Researcher: The target is a putative DNA-binding protein of the MmcQ/YjbR family, from Chitinivorax. Its site spans strands, loops and helices, mixing nonpolar side chains with charged ones.

Target sequence: MNFADMQSLCQTLPGSERDVKWGDAECHCVAGKMYAIFGLEHTPPRRLSIKVDAERFLELTDQPGIEPAPYLARYHWVMLTTDCPLPGDAIATLIRESHRLIVAKLPAKQRRLLTQAVSEGA

Starting minibinder, 71 residues: EEEIERRVREAFEKILEKAKEEGESEEDADEQLAIYLFLFKRYLIRRGASSRVIIKVVLIYKPYKAKILHQ

Computed backbone of the complex, before any changes:
């Protein structure tokens, strides 16, 4: 699994902004809300935390290399490590879904701005 | 230690302030608090902070969580 490719993917998502916190965590945000967090204790990263659909949380966390994120299990955040057996395209899909879940919680005005920007800049 | 506590309080205050300004649900604001708690704890563990410092961050977090859920 190549988490460096996943860092690059995040930068392509609508409204995505990268924010490194305290030299420790690379956070990818949309409208100031995090949807993907890479641990920077390794280069390239070996940990990725993302939000997943509530319906998939238990099946995903039943796999090696995917665990509930501390303090965030009730919000269905998982932590993926290099032991995760998922192929890169499946992880990319999960990242896009995390972004979608966070965007879906934004006020309608902000959601429309993101949709308009994608259509205009596509 | 005092600088870390200040940074933690500032972050939590900003989350509450933004939630009010944007009309966020209690659940959404609580999620943001929990994300920041996760980040602060990881940061402190990696820096070798004592359990006492890490526990202090959790103690600072609890009143903010209560404010969000009980306003």
């Amino acid at each position: 699994m190549n988490f460096a490719d996943m860092q690059s993917l995040c930068q392509t998502l609508p409204g995505s902004e990268r924010d490194v916190k305290w030299g420790d965590a690379e956070c990818h945000c949309v409208a100031g809300k995090m949807y993907a967090i890479f641990g920077l204790e390794h280069t390239p990263p070996r940990r990725l935390s993302i939000k997943v659909d509530a319906e998939r949380f238990l099946e995903l966390t039943d796999q090696p290399g995917i665990e509930p994120a501390p303090y965030l299990a009730r919000y269905h955040w998982v932590m993926l490590t290099t032991d995760c057996p998922l192929p890169g395209d499946a992880i990319a899909t999960l990242i896009r879904e995390s972004h979608r879940l966070i965007v879906a919680k934004l006020p309608a005005k902000q959601r429309r701005l993101l949709t308009q920007a994608v259509s205009e800049g596509a | 230690e005092e600088e870390i506590e200040r940074r933690v309080r500032e972050a939590f205050e900003k989350i509450l302030e933004k939630a009010k300004e944007e009309g966020e649900s209690e659940e959404d604001a609580d999620e943001q608090l929990a994300i920041y708690l996760f980040l602060f704890k990881r940061y402190l563990i990696r820096r070798g902070a004592s359990s006492r410092v890490i526990i202090k961050v959790v103690l600072i977090y609890k009143p903010y969580k209560a404010k969000i859920l009980h306003q």

How do they meet?

Modeller: Mainly through the binder's second helix. All structures and binding effects here are computed predictions, not measurements. Each mutant is compared with the template, meaning the best design so far.

Researcher: What about E to F at position 31 and L to F at position 37?

Modeller: Predicted binding is reduced. In helix 2, binder E31 forms a salt bridge with target K51 and a hydrogen bond with target W77. Phenylalanine packs nearby but makes neither bond, which may explain the loss. Position 37 rests against target Y71 either way.

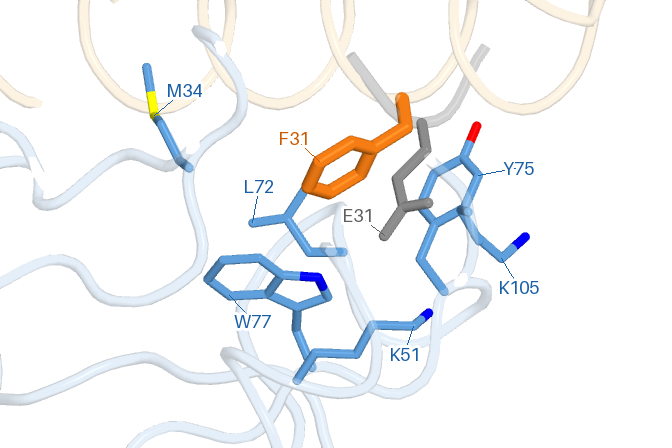
E to F at position 31 near target K51 and W77, with the old side chain gray, the new one orange and target residues blue. Here and below, any dashes link polar atoms that lie close in one sampled model; the discussion ignores those that don't recur across predictions.

Researcher: I to D at position 35, with Y to Q at position 43?

Modeller: That is predicted to be severely damaging. Both helix 2 positions keep their target neighbours: M34, L72 and W77 for 35, and W22 and D24 for 43. Burying a charge among nonpolar groups is probably costly, though losing the tyrosine ring may contribute.

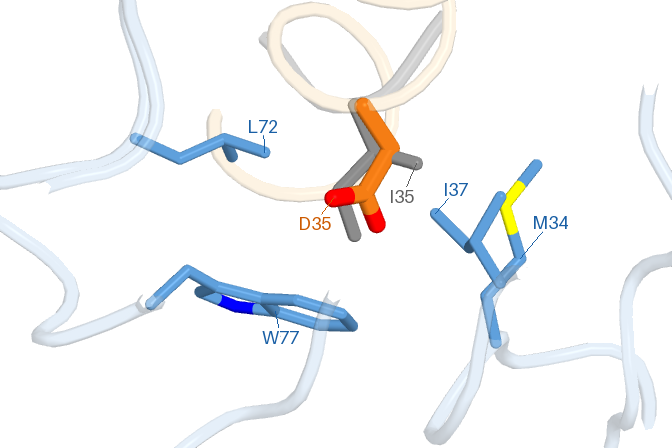
I to D at position 35, amid target M34, L72 and W77.

Researcher: E to I at position 27 and A to M at position 34?

Modeller: This mutant is a poorer predicted binder. Position 27 still touches target Y75, while the longer side chain at 34 trades target L72 for Y71 and Y75. These contacts offer no clear explanation.

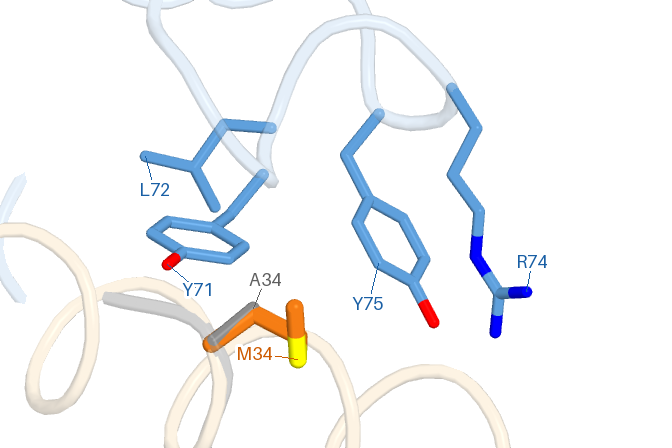
A to M at position 34, near target Y71, L72 and Y75.

Researcher: E to L at position 27, plus Y to G at position 61?

Modeller: Predicted binding is greatly reduced. Position 27 loses its contact with target Y75. Binder Y61 only grazes target R74, so glycine may instead act by destabilizing helix 3, where it sits.

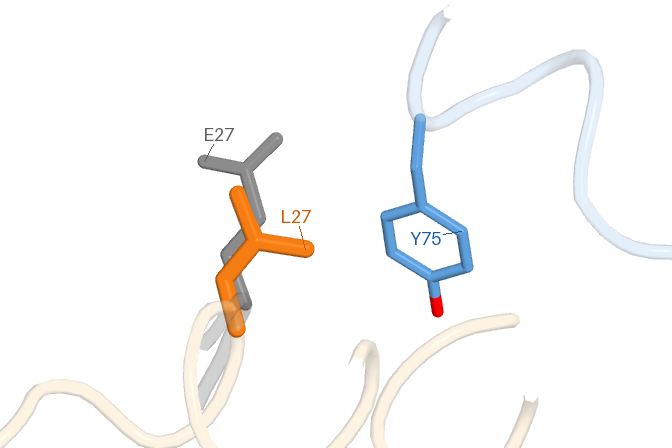
E to L at position 27, with target Y75.

Researcher: R to P at position 42 and R to N at position 46?

Modeller: Together they are predicted to impair binding. Both arginines form salt bridges with target D24, and binder R42 also pairs with target E41. Their neutral replacements hardly reach this acidic patch, and proline may distort helix 2.

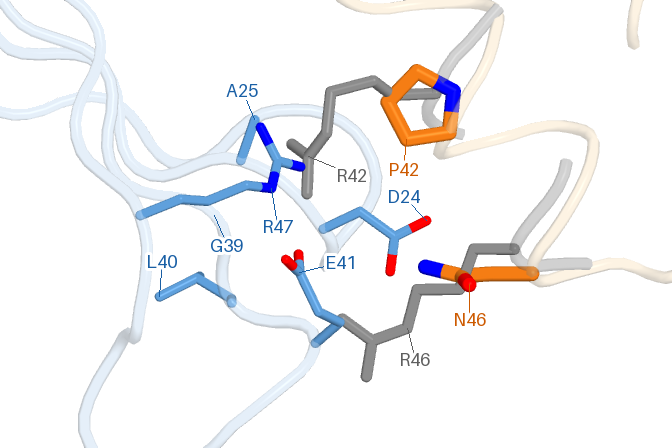
R to P at position 42 and R to N at position 46, near target D24 and E41.

Researcher: R to V at position 7, with E to A at position 31?

Modeller: The pair is predicted to be damaging. In helix 1, position 7 loses touch with target W22. Alanine at 31 still meets target Y75 but gives up the bonds to K51 and W77. Either loss could matter.

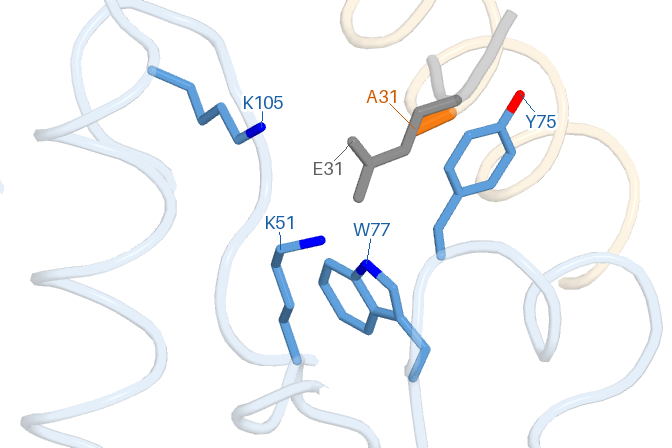
E to A at position 31, near target K51, Y75 and W77.

Researcher: K to F at position 18 and E to F at position 31?

Modeller: This is a far poorer predicted binder. The edits remove a helix 1 lysine that hydrogen-bonds to the backbone of target A31, and the glutamate that pairs with target K51. The mutant cannot be placed reliably on the target, so its new contacts are unknown.

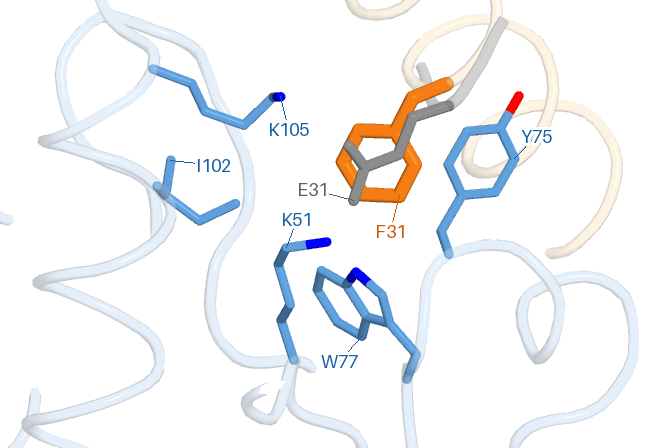
E to F at position 31, with target K51, W77 and K105.

Researcher: Y to Q at position 36 and K to W at position 65?

Modeller: Predicted binding is sharply reduced. Binder Y36 lies against target K21 and M34, which glutamine only skims. In helix 3, tryptophan removes a positive charge near target R74 but makes little contact itself. Lost packing may outweigh any relief of repulsion.

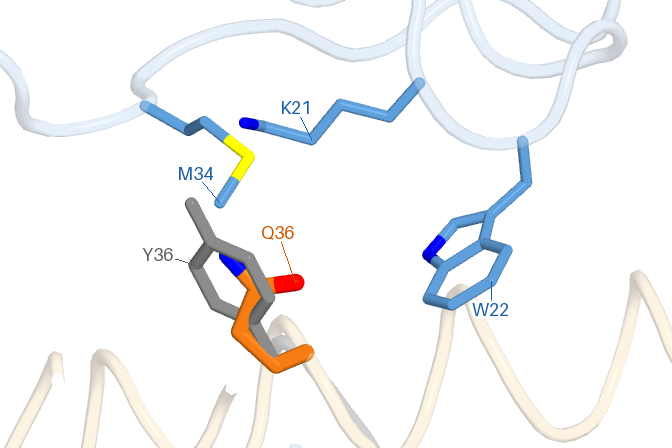
Y to Q at position 36, beside target K21, W22 and M34.

Researcher: I to F at position 35, with R to E at position 46?

Modeller: They are predicted to impair binding. Phenylalanine keeps isoleucine's neighbours and adds target I37. Position 46, however, loses its salt bridge with target D24 and brings a negative charge near target E41, a plausible source of repulsion.

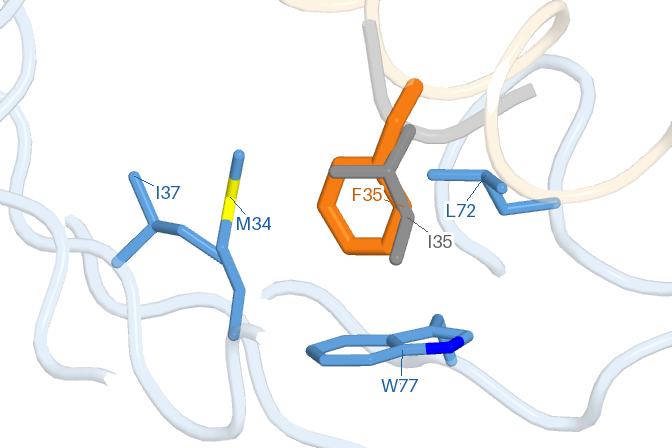
I to F at position 35, amid target M34, I37, L72 and W77.

Researcher: Y to E at position 36 and K to M at position 41?

Modeller: Predicted binding is essentially unchanged. Glutamate replaces ring packing with a salt bridge to target K21 and a hydrogen bond to target W22. Methionine stays against target Y71 without lysine's hydrogen bond. Gains and losses may cancel, and the starting design remains the template.

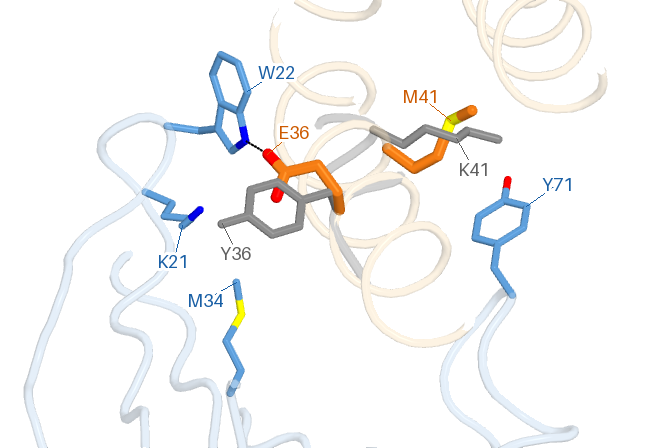
Y to E at position 36 and K to M at position 41, with target K21, W22 and Y71.

Researcher: D to L at position 30 and V to L at position 53?

Modeller: Predicted binding is improved, and both edits enter the template. The contacts do not explain it: binder D30 bonds with target R74 and Y75, whereas leucine merely brushes Y75. Position 53, in helix 3, has no lasting target contact either way. Leucine's greater helix propensity might steady the binder.

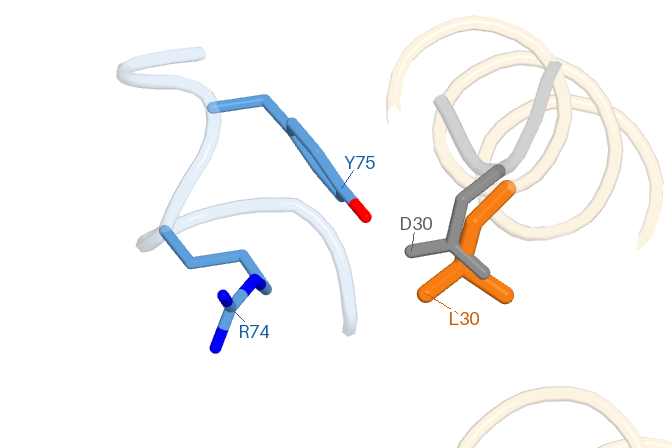
D to L at position 30, near target R74 and Y75.

Researcher: L to F at position 37, with L to I at position 39?

Modeller: This pair is predicted to be advantageous, and both edits are carried forward. Phenylalanine offers target Y71 an aromatic partner. Position 39 keeps target W22 and I37 while exchanging M34 for K21 and A25. The fit may be closer, but neither edit can be credited alone.

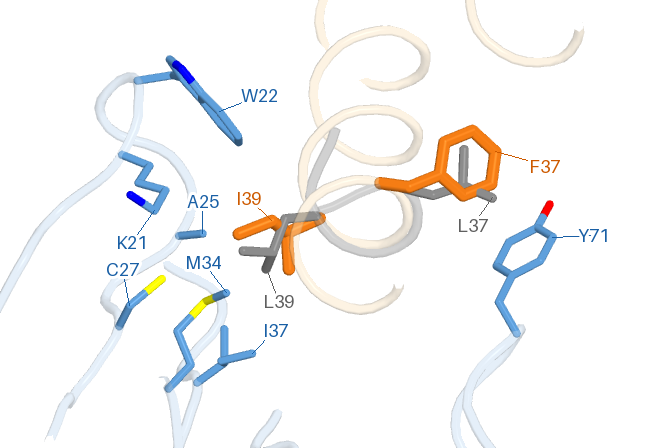
L to F at position 37 and L to I at position 39, with target W22, I37 and Y71.

Researcher: E to W at position 24 and Y to M at position 43?

Modeller: They are predicted to impair binding severely. Binder E24, in a loop, forms a salt bridge with target K33, which tryptophan can only lean against. Methionine at 43 still meets target W22 and D24, but may fit less well than a ring.

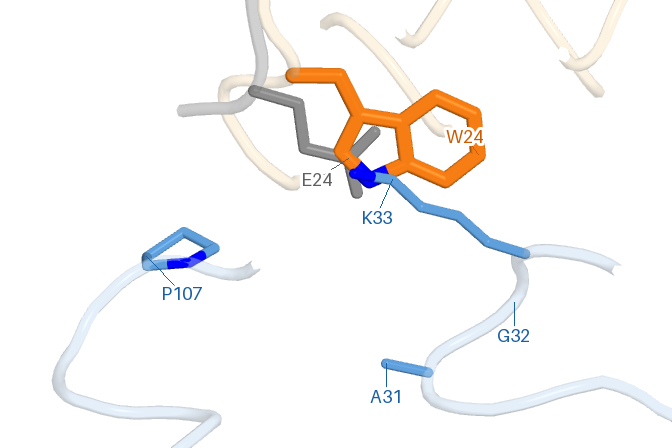
E to W at position 24, beside target K33.

Researcher: K to R at position 18, plus I to L at position 35?

Modeller: The result is a much poorer predicted binder. Binder K18 has no persistent target contact in this template. Arginine hydrogen-bonds to the backbone of target G32 but approaches the positive K33. Leucine keeps isoleucine's neighbours with different branching, so repulsion or shape could be responsible.

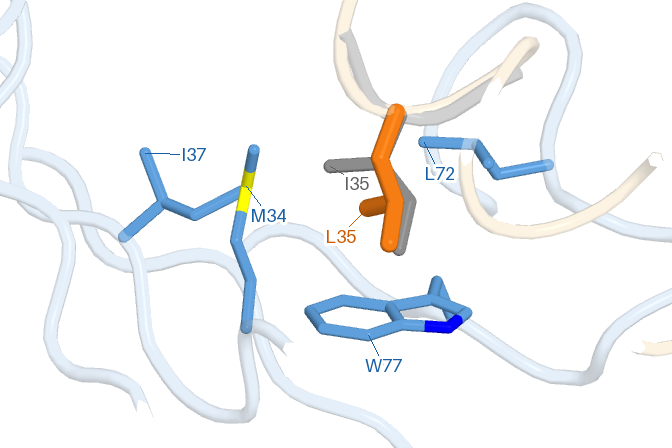
I to L at position 35, amid target M34, L72 and W77.

Researcher: Q to D at position 32 and Y to E at position 36?

Modeller: Predicted binding is greatly reduced. The acids gain salt bridges with target K33 and K21, respectively. But position 32 loses its packing and hydrogen bond with target M34, and 36 loses target W22. Glutamate at 36 is tolerated in the earlier mutant, which casts suspicion on 32, although the template and partner edit differ.

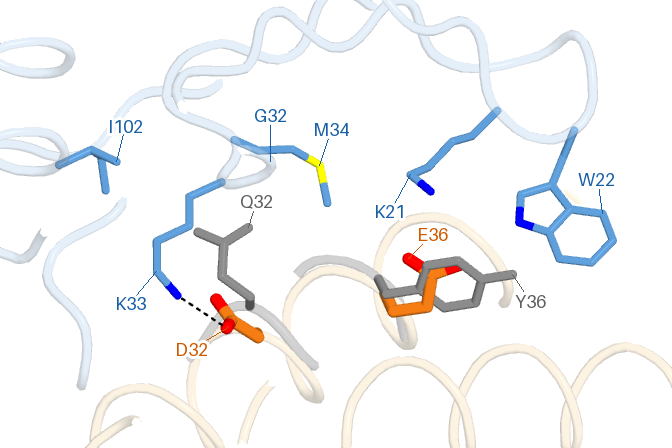
Q to D at position 32 and Y to E at position 36, with target K21, K33 and M34.

Researcher: I to L at position 35, with R to S at position 42?

Modeller: That is predicted to be highly damaging. Leucine again keeps the same neighbours. In this template, binder R42 rests against target R47 despite their like charges, and serine loses that contact. Both mutants with leucine at 35 fare badly, suggesting that shape matters there, though neither isolates it.

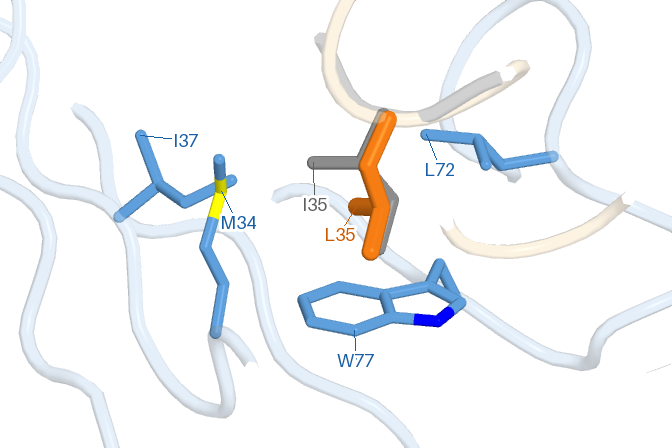
I to L at position 35, with target M34, I37, L72 and W77.

Researcher: Which design is best overall?

Modeller: The one carrying L30, F37, I39 and L53, a far better predicted binder than the start.

Final sequence: EEEIERRVREAFEKILEKAKEEGESEEDALEQLAIYFFIFKRYLIRRGASSRLIIKVVLIYKPYKAKILHQ

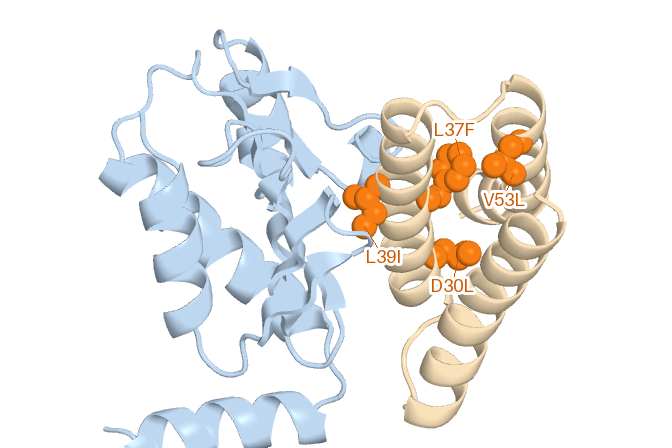
The final complex, with the target pale blue, the binder pale orange and side chains that differ from the start as orange spheres.

Researcher: What does this target want from a binder?

Modeller: The predictions favor a helix with a nonpolar centre, though paired edits make each preference an inference. Binder I35 sits against target M34, L72 and W77, and binder I39 against target W22 and I37. Aromatic rings flank them: binder F37 and F38 meet target Y71, while binder Y36, F40 and Y43 gather around target W22.

Around that centre, they favor matched polar groups: glutamate at 31 for target K51 and W77, glutamine at 32 for the backbone of target M34, glutamate at 24 for target K33, and arginine at 46 for target D24. Leucines at 30 and 53 are favored together, perhaps for the fold.

They argue against aspartate or even leucine at 35, nonpolar replacements at 24 or 31, an acid at 46, and proline or glycine within the helices.